Editing a minibinder against a TlpA family reductase

The target is a TlpA family protein disulfide reductase from Thalassotalea.

Target sequence: MTKFFQRFGSMIFALAVSWCANAGSEPSEQLKSRLSALEGQVVYVDFWASWCGPCRQSFPWLNVMQAQYKSRGFTVLSVNVDAKKSFALAFLEEFPASFEVIYDPKGKIARQYDLRGMPSSFIVDRTGEVVATHVGFNEQKQQQYEQEIIALLK

Starting binder: MFYVKKEQLLSFFEFIVNVYDESDAMEEAFREYFKENFSDRGYFGGSDPDSIAEAIYDRYRYLKEKNGKPLTEAELKDILKEVLELEEA

Every structure and outcome here comes from a model's predictions, and none from experiment.

The starting binder is the first reference, the best design so far. Its E7 packs on target F87, N18 touches target P105, K106 and R111, and E36 hydrogen-bonds to the backbone of target M118. Should we expect E7K/N18H/E36F to boost binding?

Prediction: No, expect a steep decline. The model cannot place this design with confidence. Lost polar contacts may contribute, but the three edits cannot be separated.

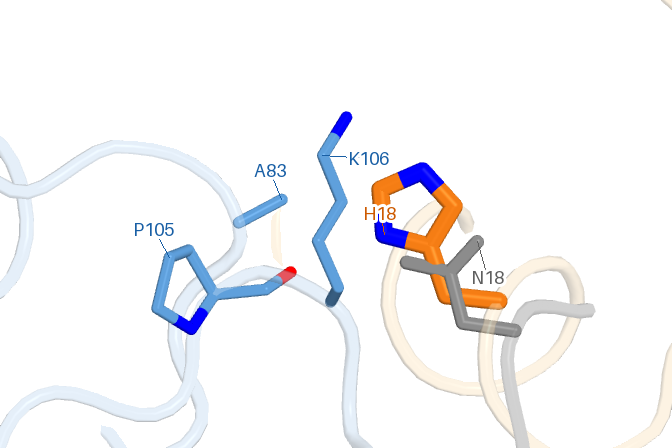
N18H near target A83, P105 and K106, with the old side chain gray, the new one orange and target residues blue. The close-ups each come from a single predicted structure, whose polar contacts are dashed; the text counts only contacts that most of the models share.

Binder S11 hydrogen-bonds to target D82 and A83 and touches F87, while binder F15 packs on target W51, V81 and M118. Would the design bind better or worse after S11Y/F15L?

Prediction: Much worse, apparently, with no reliable pose. Tyrosine may crowd a site that fits serine, and leucine may underfill the space the phenyl ring occupied.

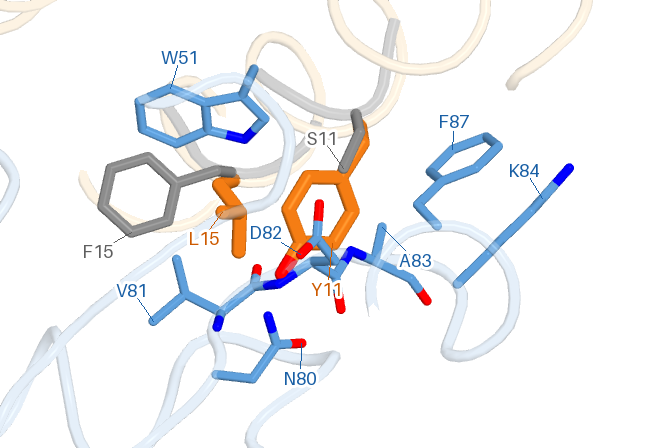
S11Y/F15L laid onto the reference pose, near target W51, V81, D82, A83 and F87.

Binder E7, in the first helix, rests against target F87. Does predicted binding rise after E7H alone?

Prediction: No, it falls. Histidine still packs on target F87, so the contacts do not explain the decline.

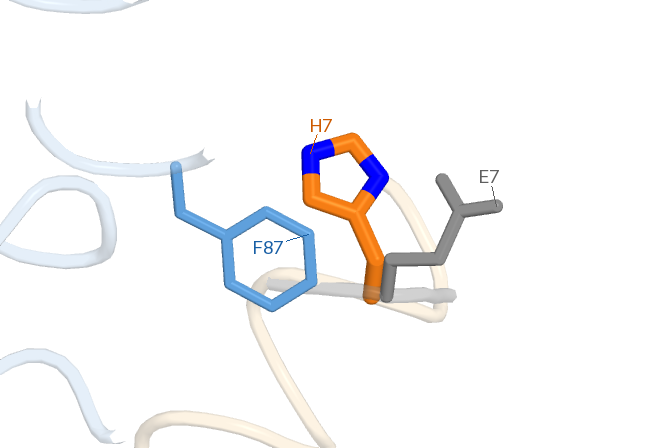
E7H beside target F87.

Binder Q8 hydrogen-bonds to the backbone of target S50, S11 bonds to target D82 and A83, and F12 packs on target W51. If we swap in Q8M/S11D/F12M, does the binder hold on any differently?

Prediction: Yes, it holds on better, and this design becomes the reference. Both methionines pack on target W51. Binder D11 hydrogen-bonds to target W51 and the backbone of A83 and K84, which may outweigh its closeness to the negative target D82. Elsewhere, binder D21 gains a salt bridge to target R111, while binder N18 loses its bond to target P105 and binder F38 leaves target W51. Flexible packing around the tryptophan and a polar anchor plausibly help, though the credit is shared.

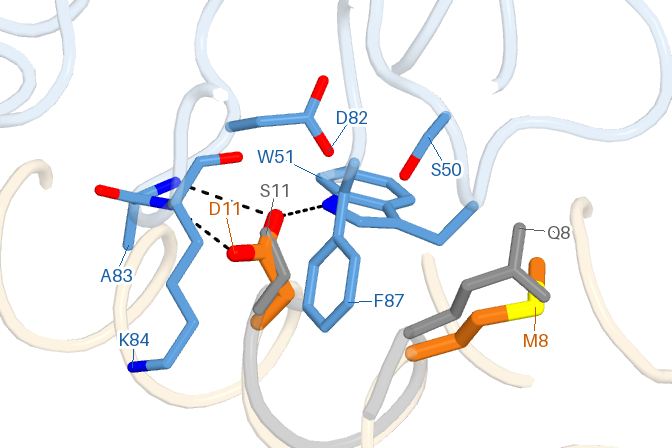
S11D and Q8M near target S50, W51, D82, A83, K84 and F87.

Binder E7 still packs on target F87, and F38, in the second helix, now has no lasting contact. Should we expect E7Y/F38Y to boost binding?

Prediction: No, expect essentially no change, so the reference stays. Binder Y7 packs on target F87, and Y38 stays out of contact. Binder D21 loses its salt bridge and N37 its bond to target G53. An aromatic ring at position 7 brings no evident gain in this pairing.

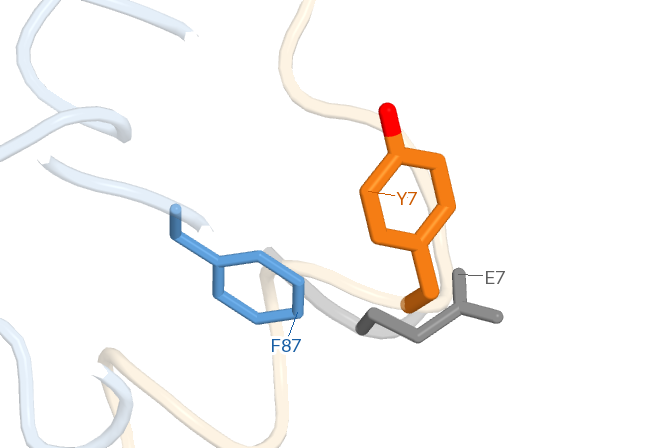
E7Y beside target F87.

Binder D11 bonds to target W51, A83 and K84, M12 packs on target W51, and F15 lies against target W51, V81, A110 and M118. Would the design bind better or worse after D11K/M12F/F15L?

Prediction: Far worse, and no convincing complex forms. Lysine might seem a natural partner for target D82, but it cannot accept hydrogen bonds as aspartate does. F15L is again present, so the cause remains open.

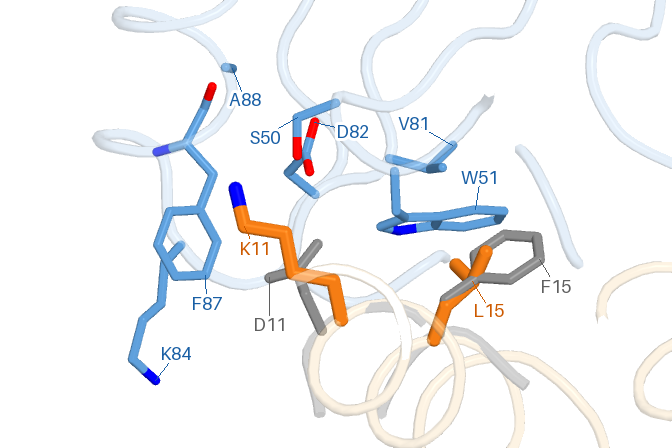
D11K/F15L laid onto the reference pose, near target W51, V81, D82, K84 and F87.

Binder N37 packs on target W51 and hydrogen-bonds to the backbone of target G53, while G45, in a strand, has no regular partner. Does predicted binding rise after N37Q/G45S?

Prediction: Yes, it rises, and both edits enter the reference. Binder Q37 bonds to the backbone of target W51 instead, and S45 remains out of contact. The longer amide may reach a better partner, or serine may steady the binder's fold.

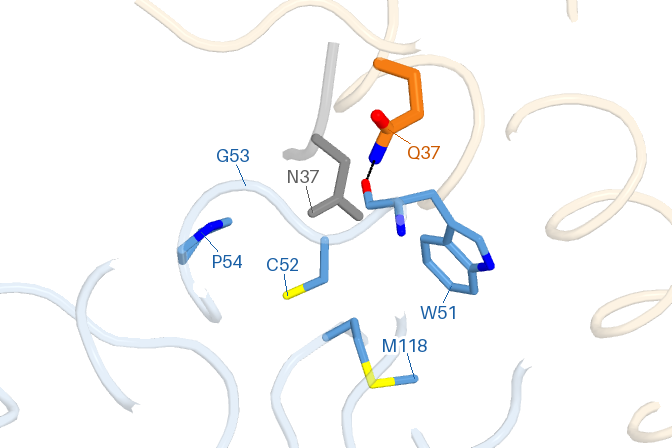
N37Q near target W51, C52, G53, P54 and M118.

Binder E7 touches target F87, D11 bonds to target W51, A83 and K84, and V19 packs on target G107 and A110. If we swap in E7L/D11L/V19Y, does the binder hold on any differently?

Prediction: Yes, it loses hold badly, leaving no dependable pose. Leucine cannot make aspartate's side-chain hydrogen bonds, and tyrosine may be too large against the target's glycine and alanine. No single edit is isolated.

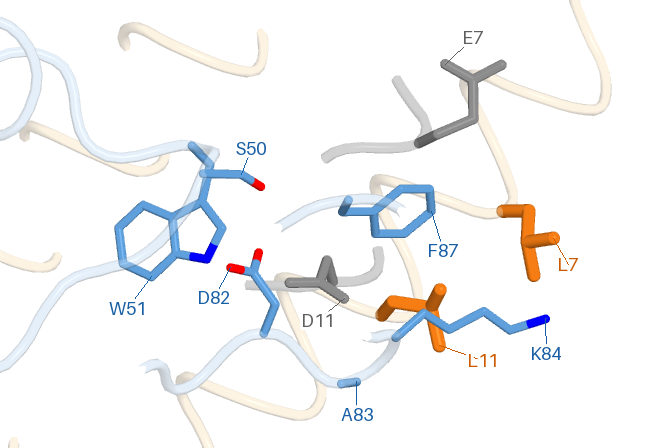
D11L and E7L near target S50, W51, D82, A83, K84 and F87.

Binder M8 packs on target S50 and W51, Y20 hydrogen-bonds to the backbone of target L115, and E73 forms a salt bridge with target K84. Should we expect M8K/Y20L/E73L to boost binding?

Prediction: No, expect a large decline. Binder K8 still touches target W51 but sits near the like-charged target R56. Binder L20 packs on target R116 without the old hydrogen bond, and L73 loses contact. The pose moves, and binder F2 leaves the target. Repulsion and the missing polar links could all contribute.

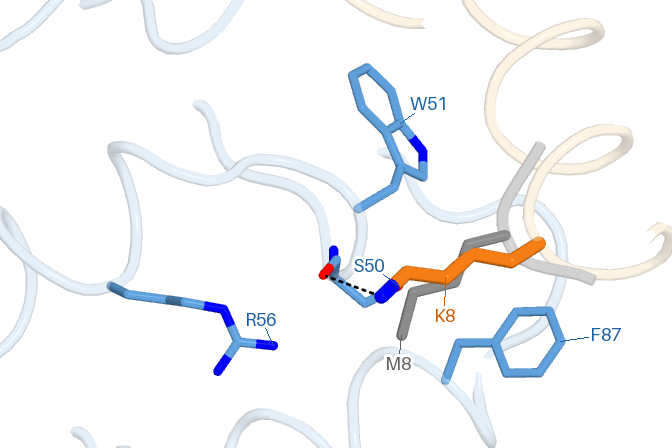
M8K near target S50, W51, R56 and F87.

Binder E14 packs on target A83, and F15 on target W51, V81, L115 and M118. Would the design bind better or worse after E14I/F15P?

Prediction: Much worse, with no trustworthy placement. Proline removes the aromatic ring and probably disrupts the first helix, although E14I may also cost something.

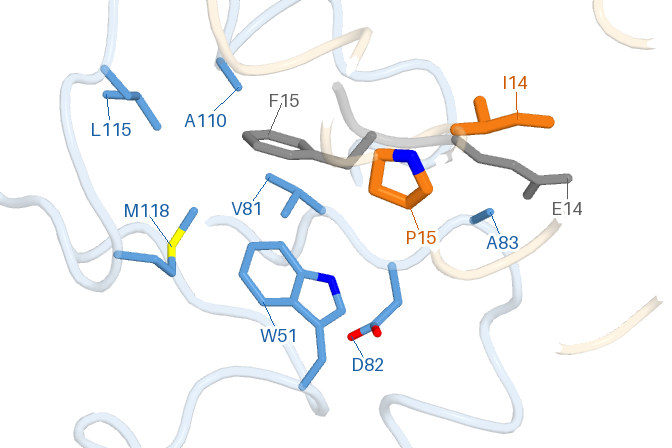
F15P/E14I near target W51, V81, A83, L115 and M118.

Binder D50, in the third helix, makes no steady contact with the target. Does predicted binding rise after D50S?

Prediction: Yes, it rises, and this design becomes the reference. The pose shifts, and binder S50 packs on target W51, C52 and M118. Binder N18, D21 and D48 gain hydrogen bonds to target P105, R111 and G53 respectively, while binder F2 loses its contacts. A small, neutral side chain probably settles against this largely nonpolar patch more easily than a carboxylate, which is costly to strip of water.

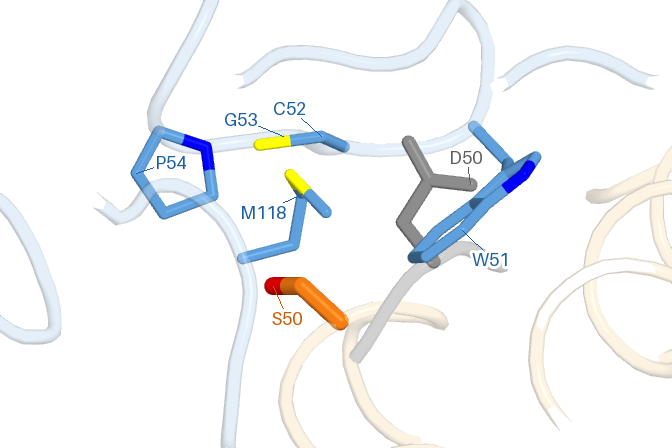
D50S near target W51, C52, G53, P54 and M118, with the old binder laid onto the new pose.

Binder E14 lies against target A83. If we swap in E14D, does the binder hold on any differently?

Prediction: Yes, its hold weakens. Binder D14 still touches target A83, and binder E7 regains contact with target F87, so the contacts offer no explanation. Aspartate's poorer fit to a helix is one possibility.

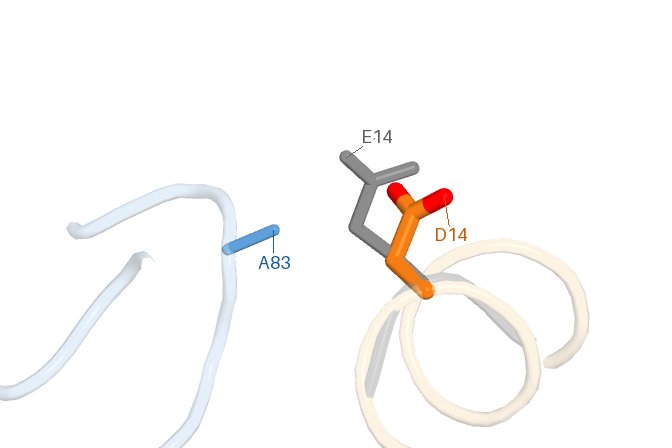
E14D beside target A83.

The reference keeps E14 against target A83, and its R61 sits near another positive charge, target R116. Should we expect E14D/R61V to boost binding?

Prediction: No, expect a sharp decline. Binder D14 stays on target A83, V61 makes no stable contact, and the pose shifts. Despite some new packing, binder N18 leaves target P105 and K106, and binder M8 leaves target S50. This design fares worse than E14D alone, suggesting that R61V adds harm even though it removes an apparent repulsion. Valine may suit the third helix poorly.

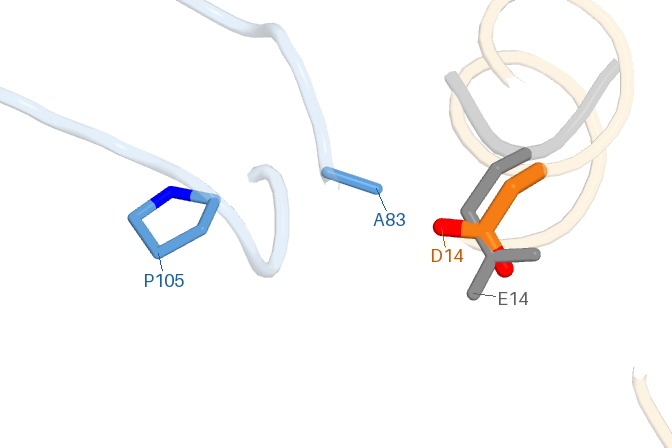
E14D near target A83 and P105.

A89, the binder's C-terminal residue, has no lasting contact with the target. Would the design bind better or worse after A89Q?

Prediction: Far worse, apparently. Glutamine makes no lasting contact either. Nothing at the interface accounts for this result, which is reason to read the other large drops cautiously.

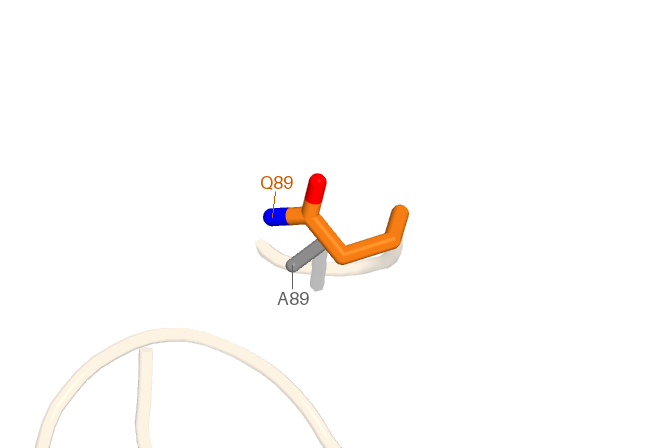
A89Q, with no target residue close enough to be drawn.

Binder D11 bonds to target W51, A83 and K84, V17 grazes target R111, and P49 packs on target W51. Does predicted binding rise after D11Y/V17F/P49L?

Prediction: No, it falls steeply, and the model settles on no clear pose. A larger residue at position 11 again accompanies such a loss, consistent with crowding, though V17F or P49L could be responsible.

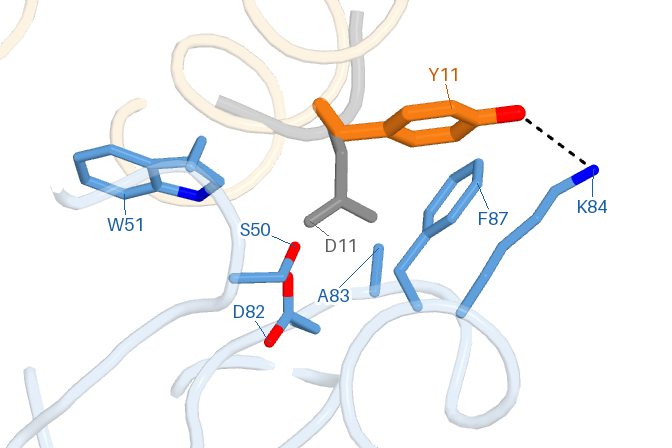
D11Y near target S50, W51, D82, A83, K84 and F87.

The best design overall carries Q8M/S11D/F12M/N37Q/G45S/D50S. It is predicted to bind far better than the starting binder, with a confidently modelled interface.

Final binder: MFYVKKEMLLDMFEFIVNVYDESDAMEEAFREYFKEQFSDRGYFSGSDPSSIAEAIYDRYRYLKEKNGKPLTEAELKDILKEVLELEEA

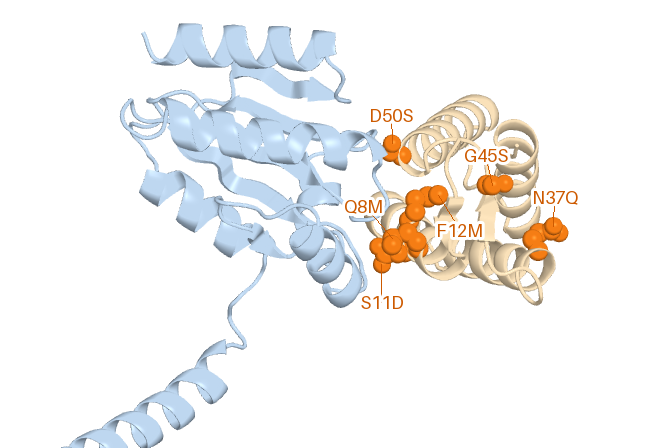
The final complex, with the target pale blue, the binder pale orange and side chains that differ from the start as orange spheres.

The predictions favor a binder that surrounds target W51 with nonpolar or small neutral side chains: M8, M12, F15, P49, S50 and A53. Serine in place of aspartate at binder position 50 is the only gain traced to a single edit. Position 11 appears to want a short polar residue, with aspartate bonding to target W51, A83 and K84, and position 15 a phenyl ring against target V81, L115 and M118. Along the rim, binder N18, V19, Y20, D21, D48 and Y57 hydrogen-bond to target P105, R111, L115, G53 and R116. Binder Q37 and S45 arrive with a predicted gain, though neither keeps a steady contact in the final pose.

The predictions disfavor the single binder edits E7H, E14D and, for no visible reason, A89Q, and they suggest keeping R61. On evidence from combined edits only, they also argue against large side chains at binder position 11, leucine or proline at 15, and a positive charge at 8 near target R56.